Biochemist: The target is methylated-DNA--protein-cysteine methyltransferase from Microctonus.

Target sequence: MVIKVFTMNLNEYNNAVNLSKFKIIYGIHSSPFGNCLIGVTDDQIAICHLWFFDNLSDVCLKIMEDEWPGIELIEDKSVTNEIIKSIFSDVDDNVSIFLKGTDFQINVWEALMNIPKGNTVTYSDVAGMIENPKAIRAVATAIASNRIGYLVPCHRVFPKNNSNTKFRWGVQRKFAMLNYEKATKVIN

Starting binder: MDEEIEKILDILEEIIFKIKEFKFILREKYDSDNPEAKEILSILRKIVDDLPEIIYELEQIENQ

Predicted complex (target, then binder):
Amino acid sequence: MVIKVFTMNLNEYNNAVNLSKFKIIYGIHSSPFGNCLIGVTDDQIAICHLWFFDNLSDVCLKIMEDEWPGIELIEDKSVTNEIIKSIFSDVDDNVSIFLKGTDFQINVWEALMNIPKGNTVTYSDVAGMIENPKAIRAVATAIASNRIGYLVPCHRVFPKNNSNTKFRWGVQRKFAMLNYEKATKVIN
Amino acid sequence: MDEEIEKILDILEEIIFKIKEFKFILREKYDSDNPEAKEILSILRKIVDDLPEIIYELEQIENQ
Repeated sequence: MVIKVFTMNLNEYNNAVNLSKFKIIYGIHSSPFGNCLIGVTDDQIAICHLWFFDNLSDVCLKIMEDEWPGIELIEDKSVTNEIIKSIFSDVDDNVSIFLKGTDFQINVWEALMNIPKGNTVTYSDVAGMIENPKAIRAVATAIASNRIGYLVPCHRVFPKNNSNTKFRWGVQRKFAMLNYEKATKVIN
Repeated sequence: MDEEIEKILDILEEIIFKIKEFKFILREKYDSDNPEAKEILSILRKIVDDLPEIIYELEQIENQ
């Protein structure tokens, strides 16, 4: 899978919102990790939101509204179903992602994408990867702010010394994503 | 790293975590169109957005 990355810093985002430059198409689907809410931009069909949850409720949509203030959200399961198939199918499709955040957050999230599938690193390793080895806690908070689960692989980052790990979508899901990646790794 | 700065960083990270839990509770307890809940969630979003920059700045100062 080749992932194309689009980025927008917070100033660019606010300007795009004010000019009504894009909308988000969303849908709720099953995944190998339970129910998910996926959002894609309407112009590039770039995945901007992928959250996992145990129970269906209005809370999932409220979270998306809060993460994407001022953006029109349009439900279209036929569009999002095709994107879900590209992510989790046996077909090795290309996908696009859209990252919104500070320059520091974007640098961290892009660095995560260089961690090989099925492998893990520490938060200190990621701080080194962005050439800021002193910013370990800042890296951890940026990783915790990721909106695109699985594809931006925050599940591949662990604390040193077997400390209690955390994950936005639950620690059990973190390990399930790693196990899924090990079971689906392409053999060359 | 200075022990007192480490404790401050631990507290800031816990505050972020607790605010995220509080936002989740508010979203479950109140209707999506409740104006008071929306206002509180907006304020909490700003705090959650700003605290990570404080953590970054403290790490840069501490390690000079």

Structural biologist: Every structure and every verdict on binding here is predicted from a modeled interface, not measured.

Biochemist: What does Ile16His do to the binder?

Structural biologist: It ranks about the same, so the starting design remains the running best. Histidine packs against target Thr141, which isoleucine only grazes. Binder Phe17 gains contact with target Lys166 and binder Lys20 with target Ala144, while binder Arg27 loses a backbone hydrogen bond, so the changes may cancel.

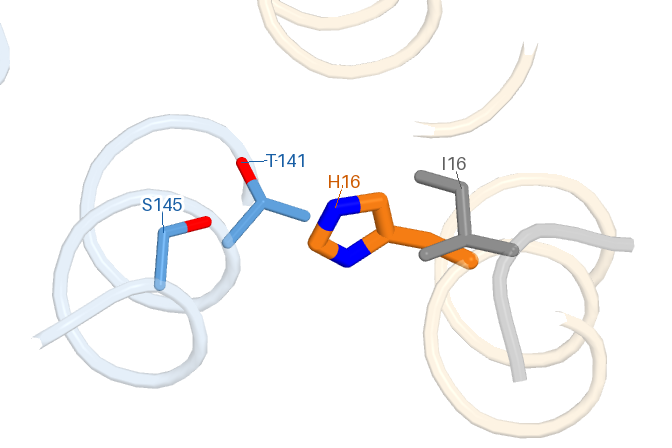
Ile16His near target Thr141 and Ser145, with the old side chain gray, the new one orange and target residues blue. Dashes in these pictures mark polar contacts in a single prediction; the text follows the consensus of the predictions, so the two can differ.

Biochemist: What about Leu9Gln, Glu59Trp and Asn63Trp?

Structural biologist: This mutant ranks far lower. Originally, Leu9 rests against target Arg137, Asn63 meets target Lys134, and Glu59 hydrogen-bonds to the target backbone at Ile136, Arg137 and Ala138. A carboxylate suits the exposed amides where a helix begins, and tryptophan probably cannot replace it. The mutant has no reliable placement, so its contacts are unknown.

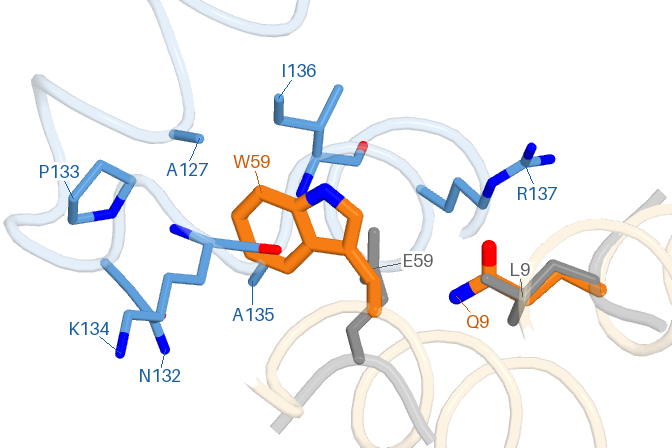
Glu59Trp and Leu9Gln, overlaid on the earlier pose, near target Lys134 through Arg137.

Biochemist: And Asp10Ser, Tyr56Trp and Glu59Asp?

Structural biologist: They are predicted to weaken binding greatly, and the pose is uncertain. Serine cannot keep Asp10's salt bridge to target Arg137. Tryptophan may crowd Tyr56's place against target Phe104, Ala135 and Ala138, and the shorter aspartate may not reach the target backbone.

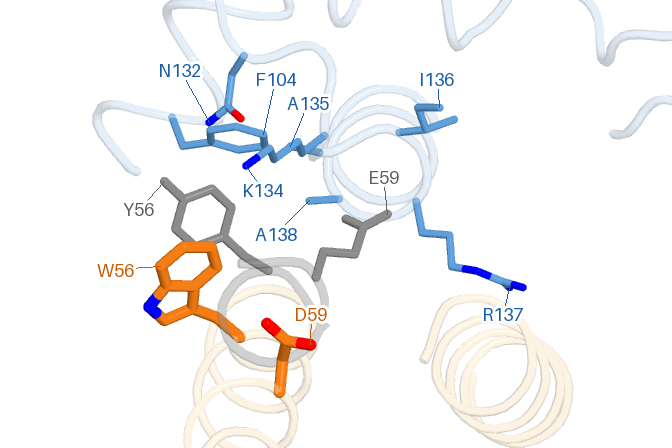
Tyr56Trp and Glu59Asp, overlaid on the earlier pose, near target Phe104 and Ala135 through Ala138.

Biochemist: How do Arg27Lys, Arg45Leu and Glu59His fare?

Structural biologist: They rank far lower, with no dependable model of the complex. Both original arginines form salt bridges with target Asp66. Lysine keeps its charge, but leucine has none, and histidine removes the Glu59 carboxylate. Any of the three could contribute.

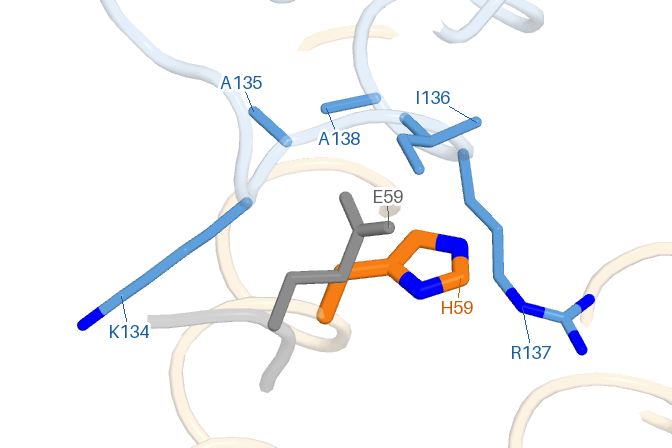
Glu59His, overlaid on the earlier pose, beside target Lys134 through Ala138.

Biochemist: What happens with Asp10Pro, Ser32Met and Arg45Asn?

Structural biologist: Predicted binding weakens sharply. The mutant gives up charged partners for target Arg137 and Asp66 and enlarges the loop serine that touches target Lys62. Proline may also disrupt the binder's first helix, though no trustworthy pose emerges.

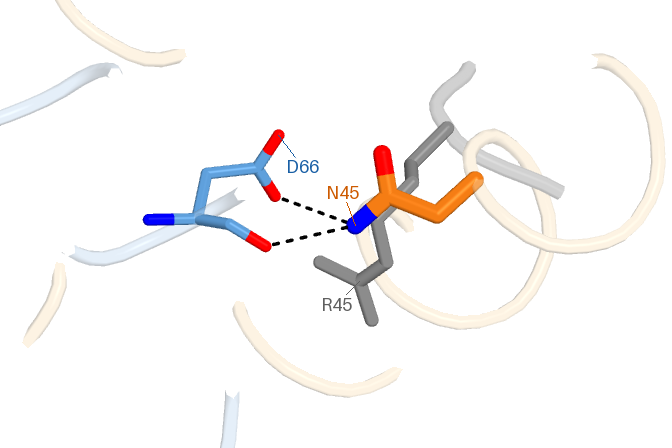
Arg45Asn near target Asp66.

Biochemist: And Tyr30Ile, Arg45Leu and Tyr56Lys?

Structural biologist: This mutant also ranks far lower and cannot be placed with confidence. Tyr30's hydrogen bond to target Lys62 involves backbone and might survive substitution. Losing Arg45's charge, or putting lysine where Tyr56 covers a nonpolar target patch, seems more costly.

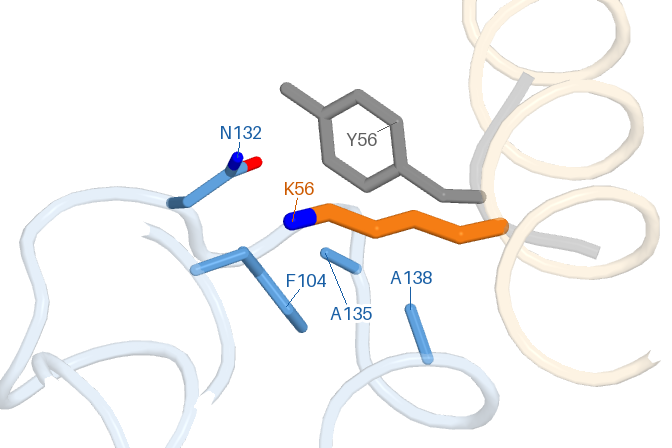
Tyr56Lys, overlaid on the earlier pose, near target Phe104, Ala135 and Ala138.

Biochemist: What does Arg27Tyr do?

Structural biologist: It is predicted to strengthen binding greatly and becomes the running best. Arginine lies against target Lys62 and Ile63 and pairs with Asp66. Tyrosine keeps that packing and the backbone hydrogen bond to Lys62, adds packing against target Val59 and Asp66, and trades the salt bridge for a hydrogen bond. The ring probably covers this helix face better while its hydroxyl still satisfies the acid. Binder Ser32 also gains a hydrogen bond to target Glu65.

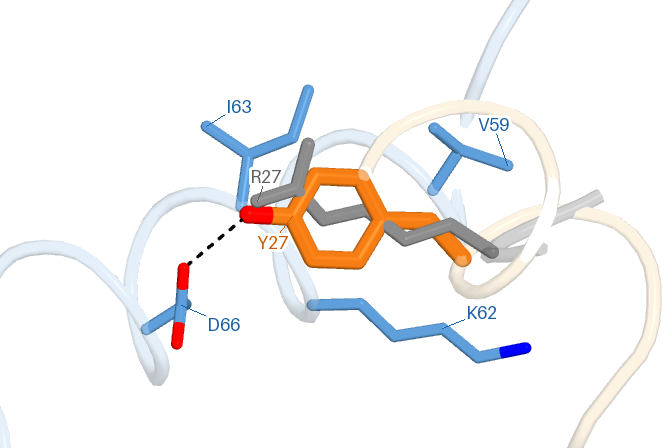
Arg27Tyr against target Val59, Lys62, Ile63 and Asp66.

Biochemist: With Tyr27 carried forward, what about Ile16Thr?

Structural biologist: It ranks lower. Isoleucine brushes target Thr141, whereas threonine makes no lasting contact. So small a loss hardly explains the result, although threonine is also less hydrophobic and less suited to a helix.

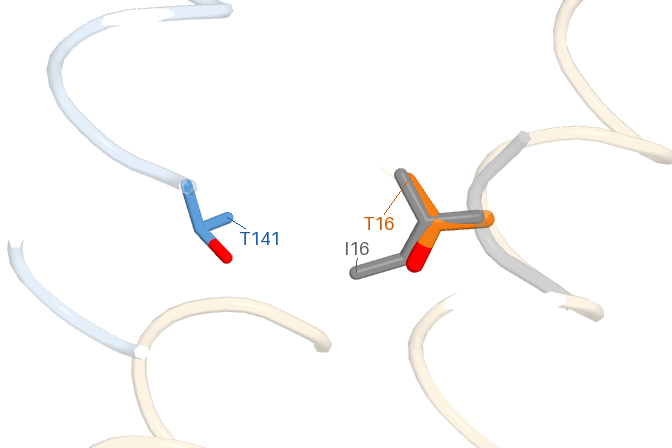
Ile16Thr near target Thr141.

Biochemist: And Lys20Arg?

Structural biologist: Predicted binding is essentially unchanged, so lysine stays. Arginine adds a hydrogen bond to target Ser145, but still leaves a positive charge near target Arg168, which may limit any benefit.

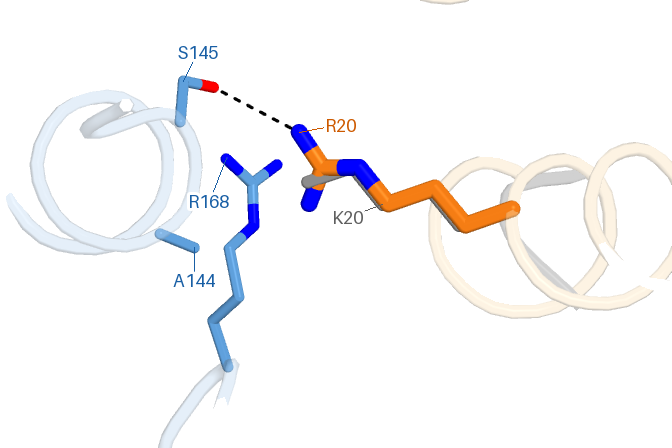
Lys20Arg near target Ala144, Ser145 and Arg168.

Biochemist: How about Glu13Leu, Tyr27Val and Ile55Ala?

Structural biologist: Together they rank far lower. Leu13 trades a salt bridge with target Arg137 for packing against target Ala140 and Thr141, and Ala55 no longer reaches Arg137. Val27 touches target Val59 and Lys62 but loses Ile63, Asp66 and both hydrogen bonds. New contacts elsewhere, including binder Glu14 with target Lys166, apparently cannot make up for thinning both patches.

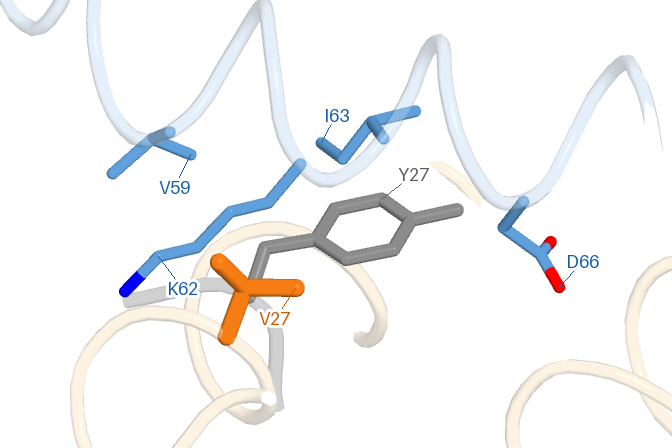
Tyr27Val beside target Val59, Lys62, Ile63 and Asp66.

Biochemist: What do Ser32Lys, Glu53Asp and Gln60Glu give?

Structural biologist: They are predicted to weaken binding greatly, which the contacts do not explain. Lys32 replaces a hydrogen bond to target Glu65 with a salt bridge and leans on target Lys62. Asp53 newly grazes target Thr102, and Glu60 hydrogen-bonds to target Asn132, which glutamine only brushes.

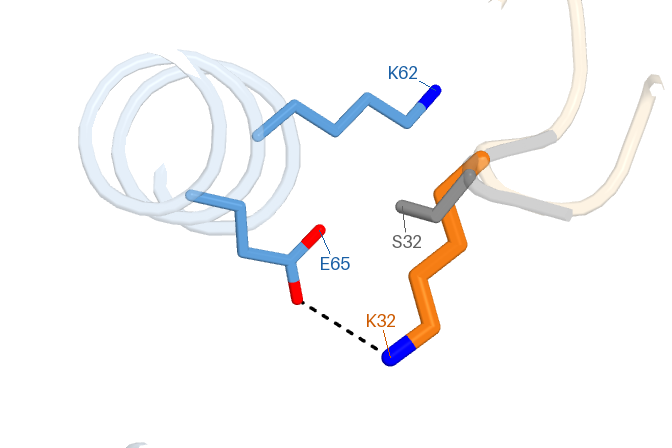
Ser32Lys near target Lys62 and Glu65.

Biochemist: And Ile15Met?

Structural biologist: It ranks about level with the running best and is not kept. Neither side chain has a persistent target contact, which fits a neutral swap of hydrophobic residues.

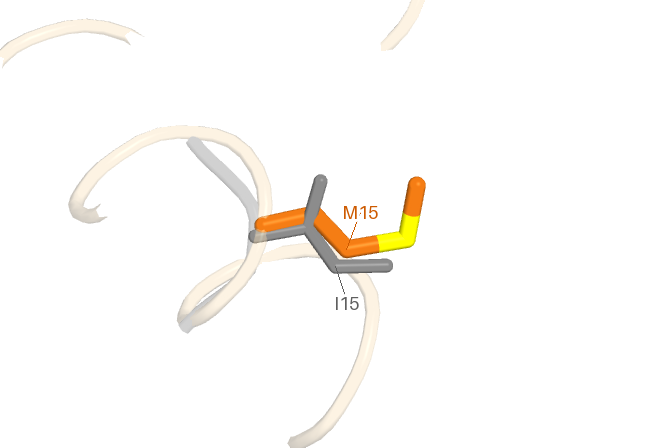
Ile15Met, with no target residue close enough to draw.

Biochemist: What about Leu9Tyr?

Structural biologist: This mutation is predicted to weaken binding. Both residues pack against target Arg137, so the contacts offer no clear reason. The larger ring may simply fit less well.

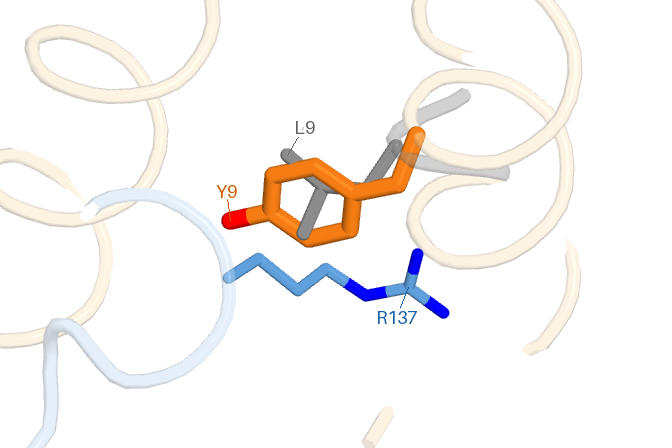
Leu9Tyr beside target Arg137.

Biochemist: How does Lys23Met fare?

Structural biologist: Its rank hardly moves, and the running best stands. Methionine loses lysine's salt bridge to target Asp66. Binder Arg45 also loses its bridge to that acid, and binder Ser32 its hydrogen bond to target Glu65. These polar links may contribute little, perhaps because water competes for them.

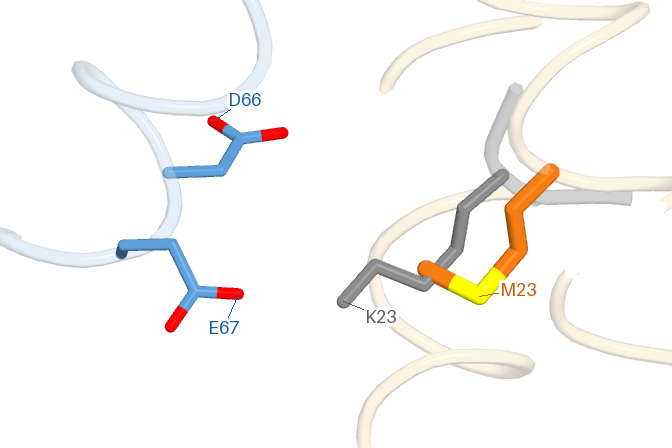
Lys23Met near target Asp66 and Glu67.

Biochemist: And Glu6Val, Glu13Arg and Glu59Pro?

Structural biologist: That mutant ranks far lower, with no credible pose. Glu6 and Glu13 both pair with target Arg137, so valine removes an attraction and arginine probably adds repulsion. Proline cannot reproduce Glu59's hydrogen bonds and may distort the binder's second helix.

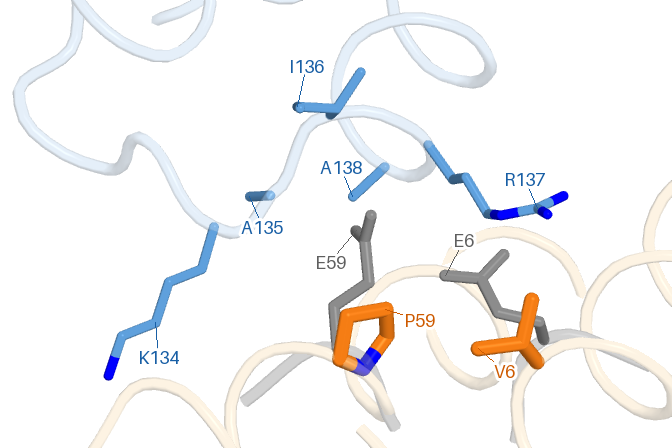
Glu59Pro and Glu6Val, overlaid on the earlier pose, near target Lys134 through Ala138.

Biochemist: What happens with Ser42Lys, Asp49Gln and Pro52Met?

Structural biologist: The mutant ranks higher and becomes the running best. Position 42 has no stable target contact before or after, Gln49 just reaches target Leu10, and Met52 sits against target Thr141 as proline does. Binder Leu41 gains packing against target Asp66, and binder Glu59 against target Lys134. Removing a proline may let the second helix settle better, but no mutant separates the three mutations.

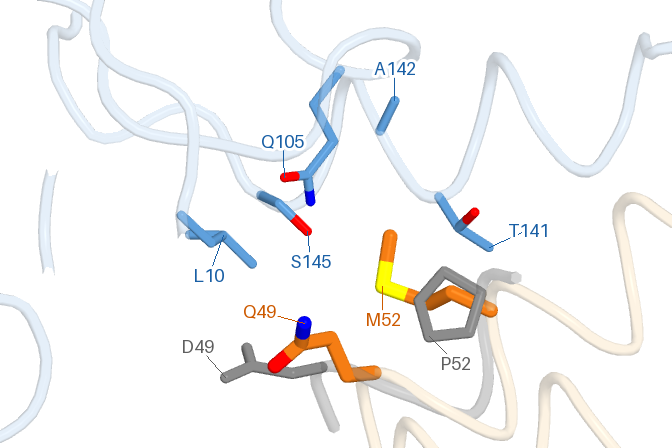
Pro52Met and Asp49Gln near target Leu10, Gln105 and Thr141.

Biochemist: On that background, what does Leu9Ile do?

Structural biologist: Predicted binding stays about the same, and leucine is retained. Isoleucine keeps the contact with target Arg137, although binder Glu13 stops packing there. An aliphatic side chain of similar size seems sufficient.

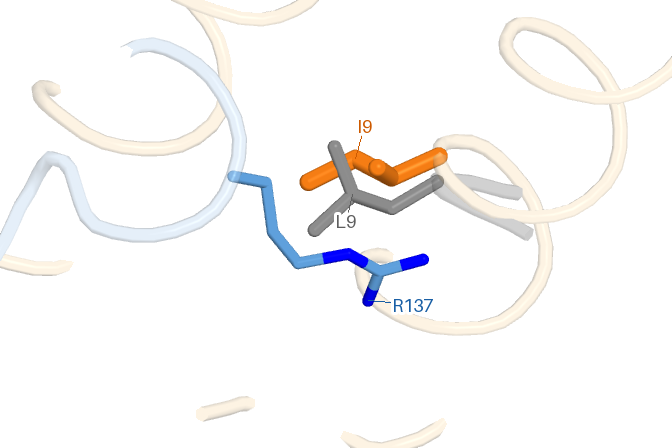
Leu9Ile beside target Arg137.

Biochemist: And Glu6Tyr, Arg45Leu and Gln49Val?

Structural biologist: They rank far lower. Tyr6 only skims target Arg137, where glutamate makes a salt bridge. Leu45 loses arginine's contacts with target Asp66 and Pro69, Val49 misses target Leu10, and binder Leu41 leaves Asp66. Since the Lys23Met mutant tolerates losing Arg45's salt bridge, that loss alone is an unlikely explanation.

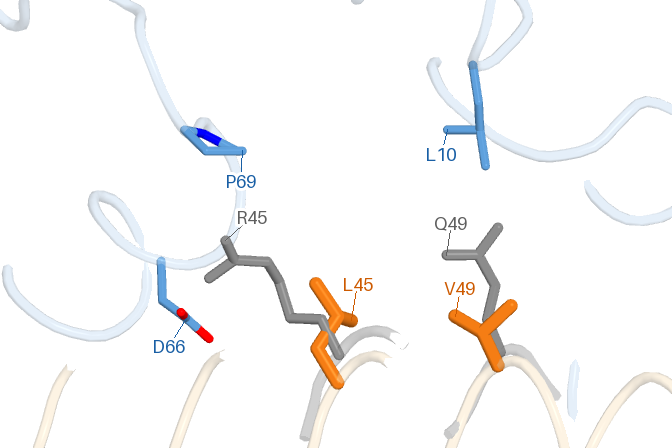
Arg45Leu and Gln49Val near target Leu10, Asp66 and Pro69.

Biochemist: Which design is best overall?

Structural biologist: The one carrying Arg27Tyr, Ser42Lys, Asp49Gln and Pro52Met. It ranks far higher than the start, and its interface is confidently predicted.

Final binder: MDEEIEKILDILEEIIFKIKEFKFILYEKYDSDNPEAKEILKILRKIVQDLMEIIYELEQIENQ

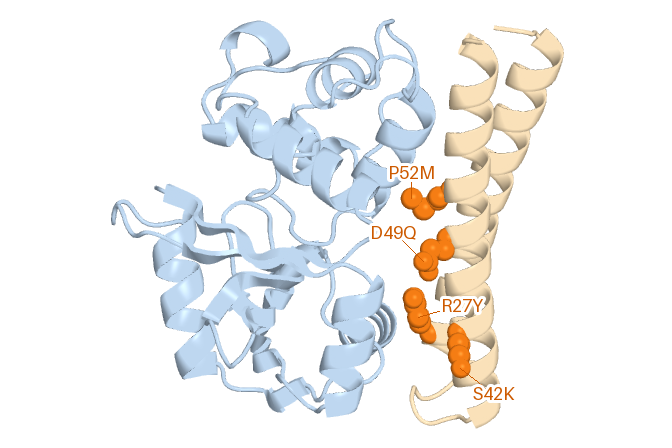
The final complex, with the target pale blue, the binder pale orange and side chains that differ from the start as orange spheres.

Biochemist: What does this target want from a binder?

Structural biologist: The predictions favor covering two patches. On the target helix bearing Val59, Lys62, Ile63 and Asp66, they favor tyrosine at binder position 27, combining broad packing with a hydrogen bond. This is the only gain traced to a single mutation. Binder Phe24, Leu41 and Arg45 add packing around it.

Around target Arg137, they favor acids at binder positions 6, 10 and 13, with aliphatic side chains at 9 and 55. Binder Glu59 caps the target helix beginning at Ile136, and binder Tyr56 covers target Phe104 and nearby alanines. Between the patches, a proline-free second helix with Met52 against target Thr141 is favored. Most of these preferences are inferred from combined mutations.

The predictions argue against tyrosine at binder position 9 and threonine at 16, and against combinations that introduce helical prolines, strip acids from around target Arg137, or replace binder Arg45, Tyr56 or Glu59. An extra hydrogen bond or salt bridge does not by itself ensure a higher rank.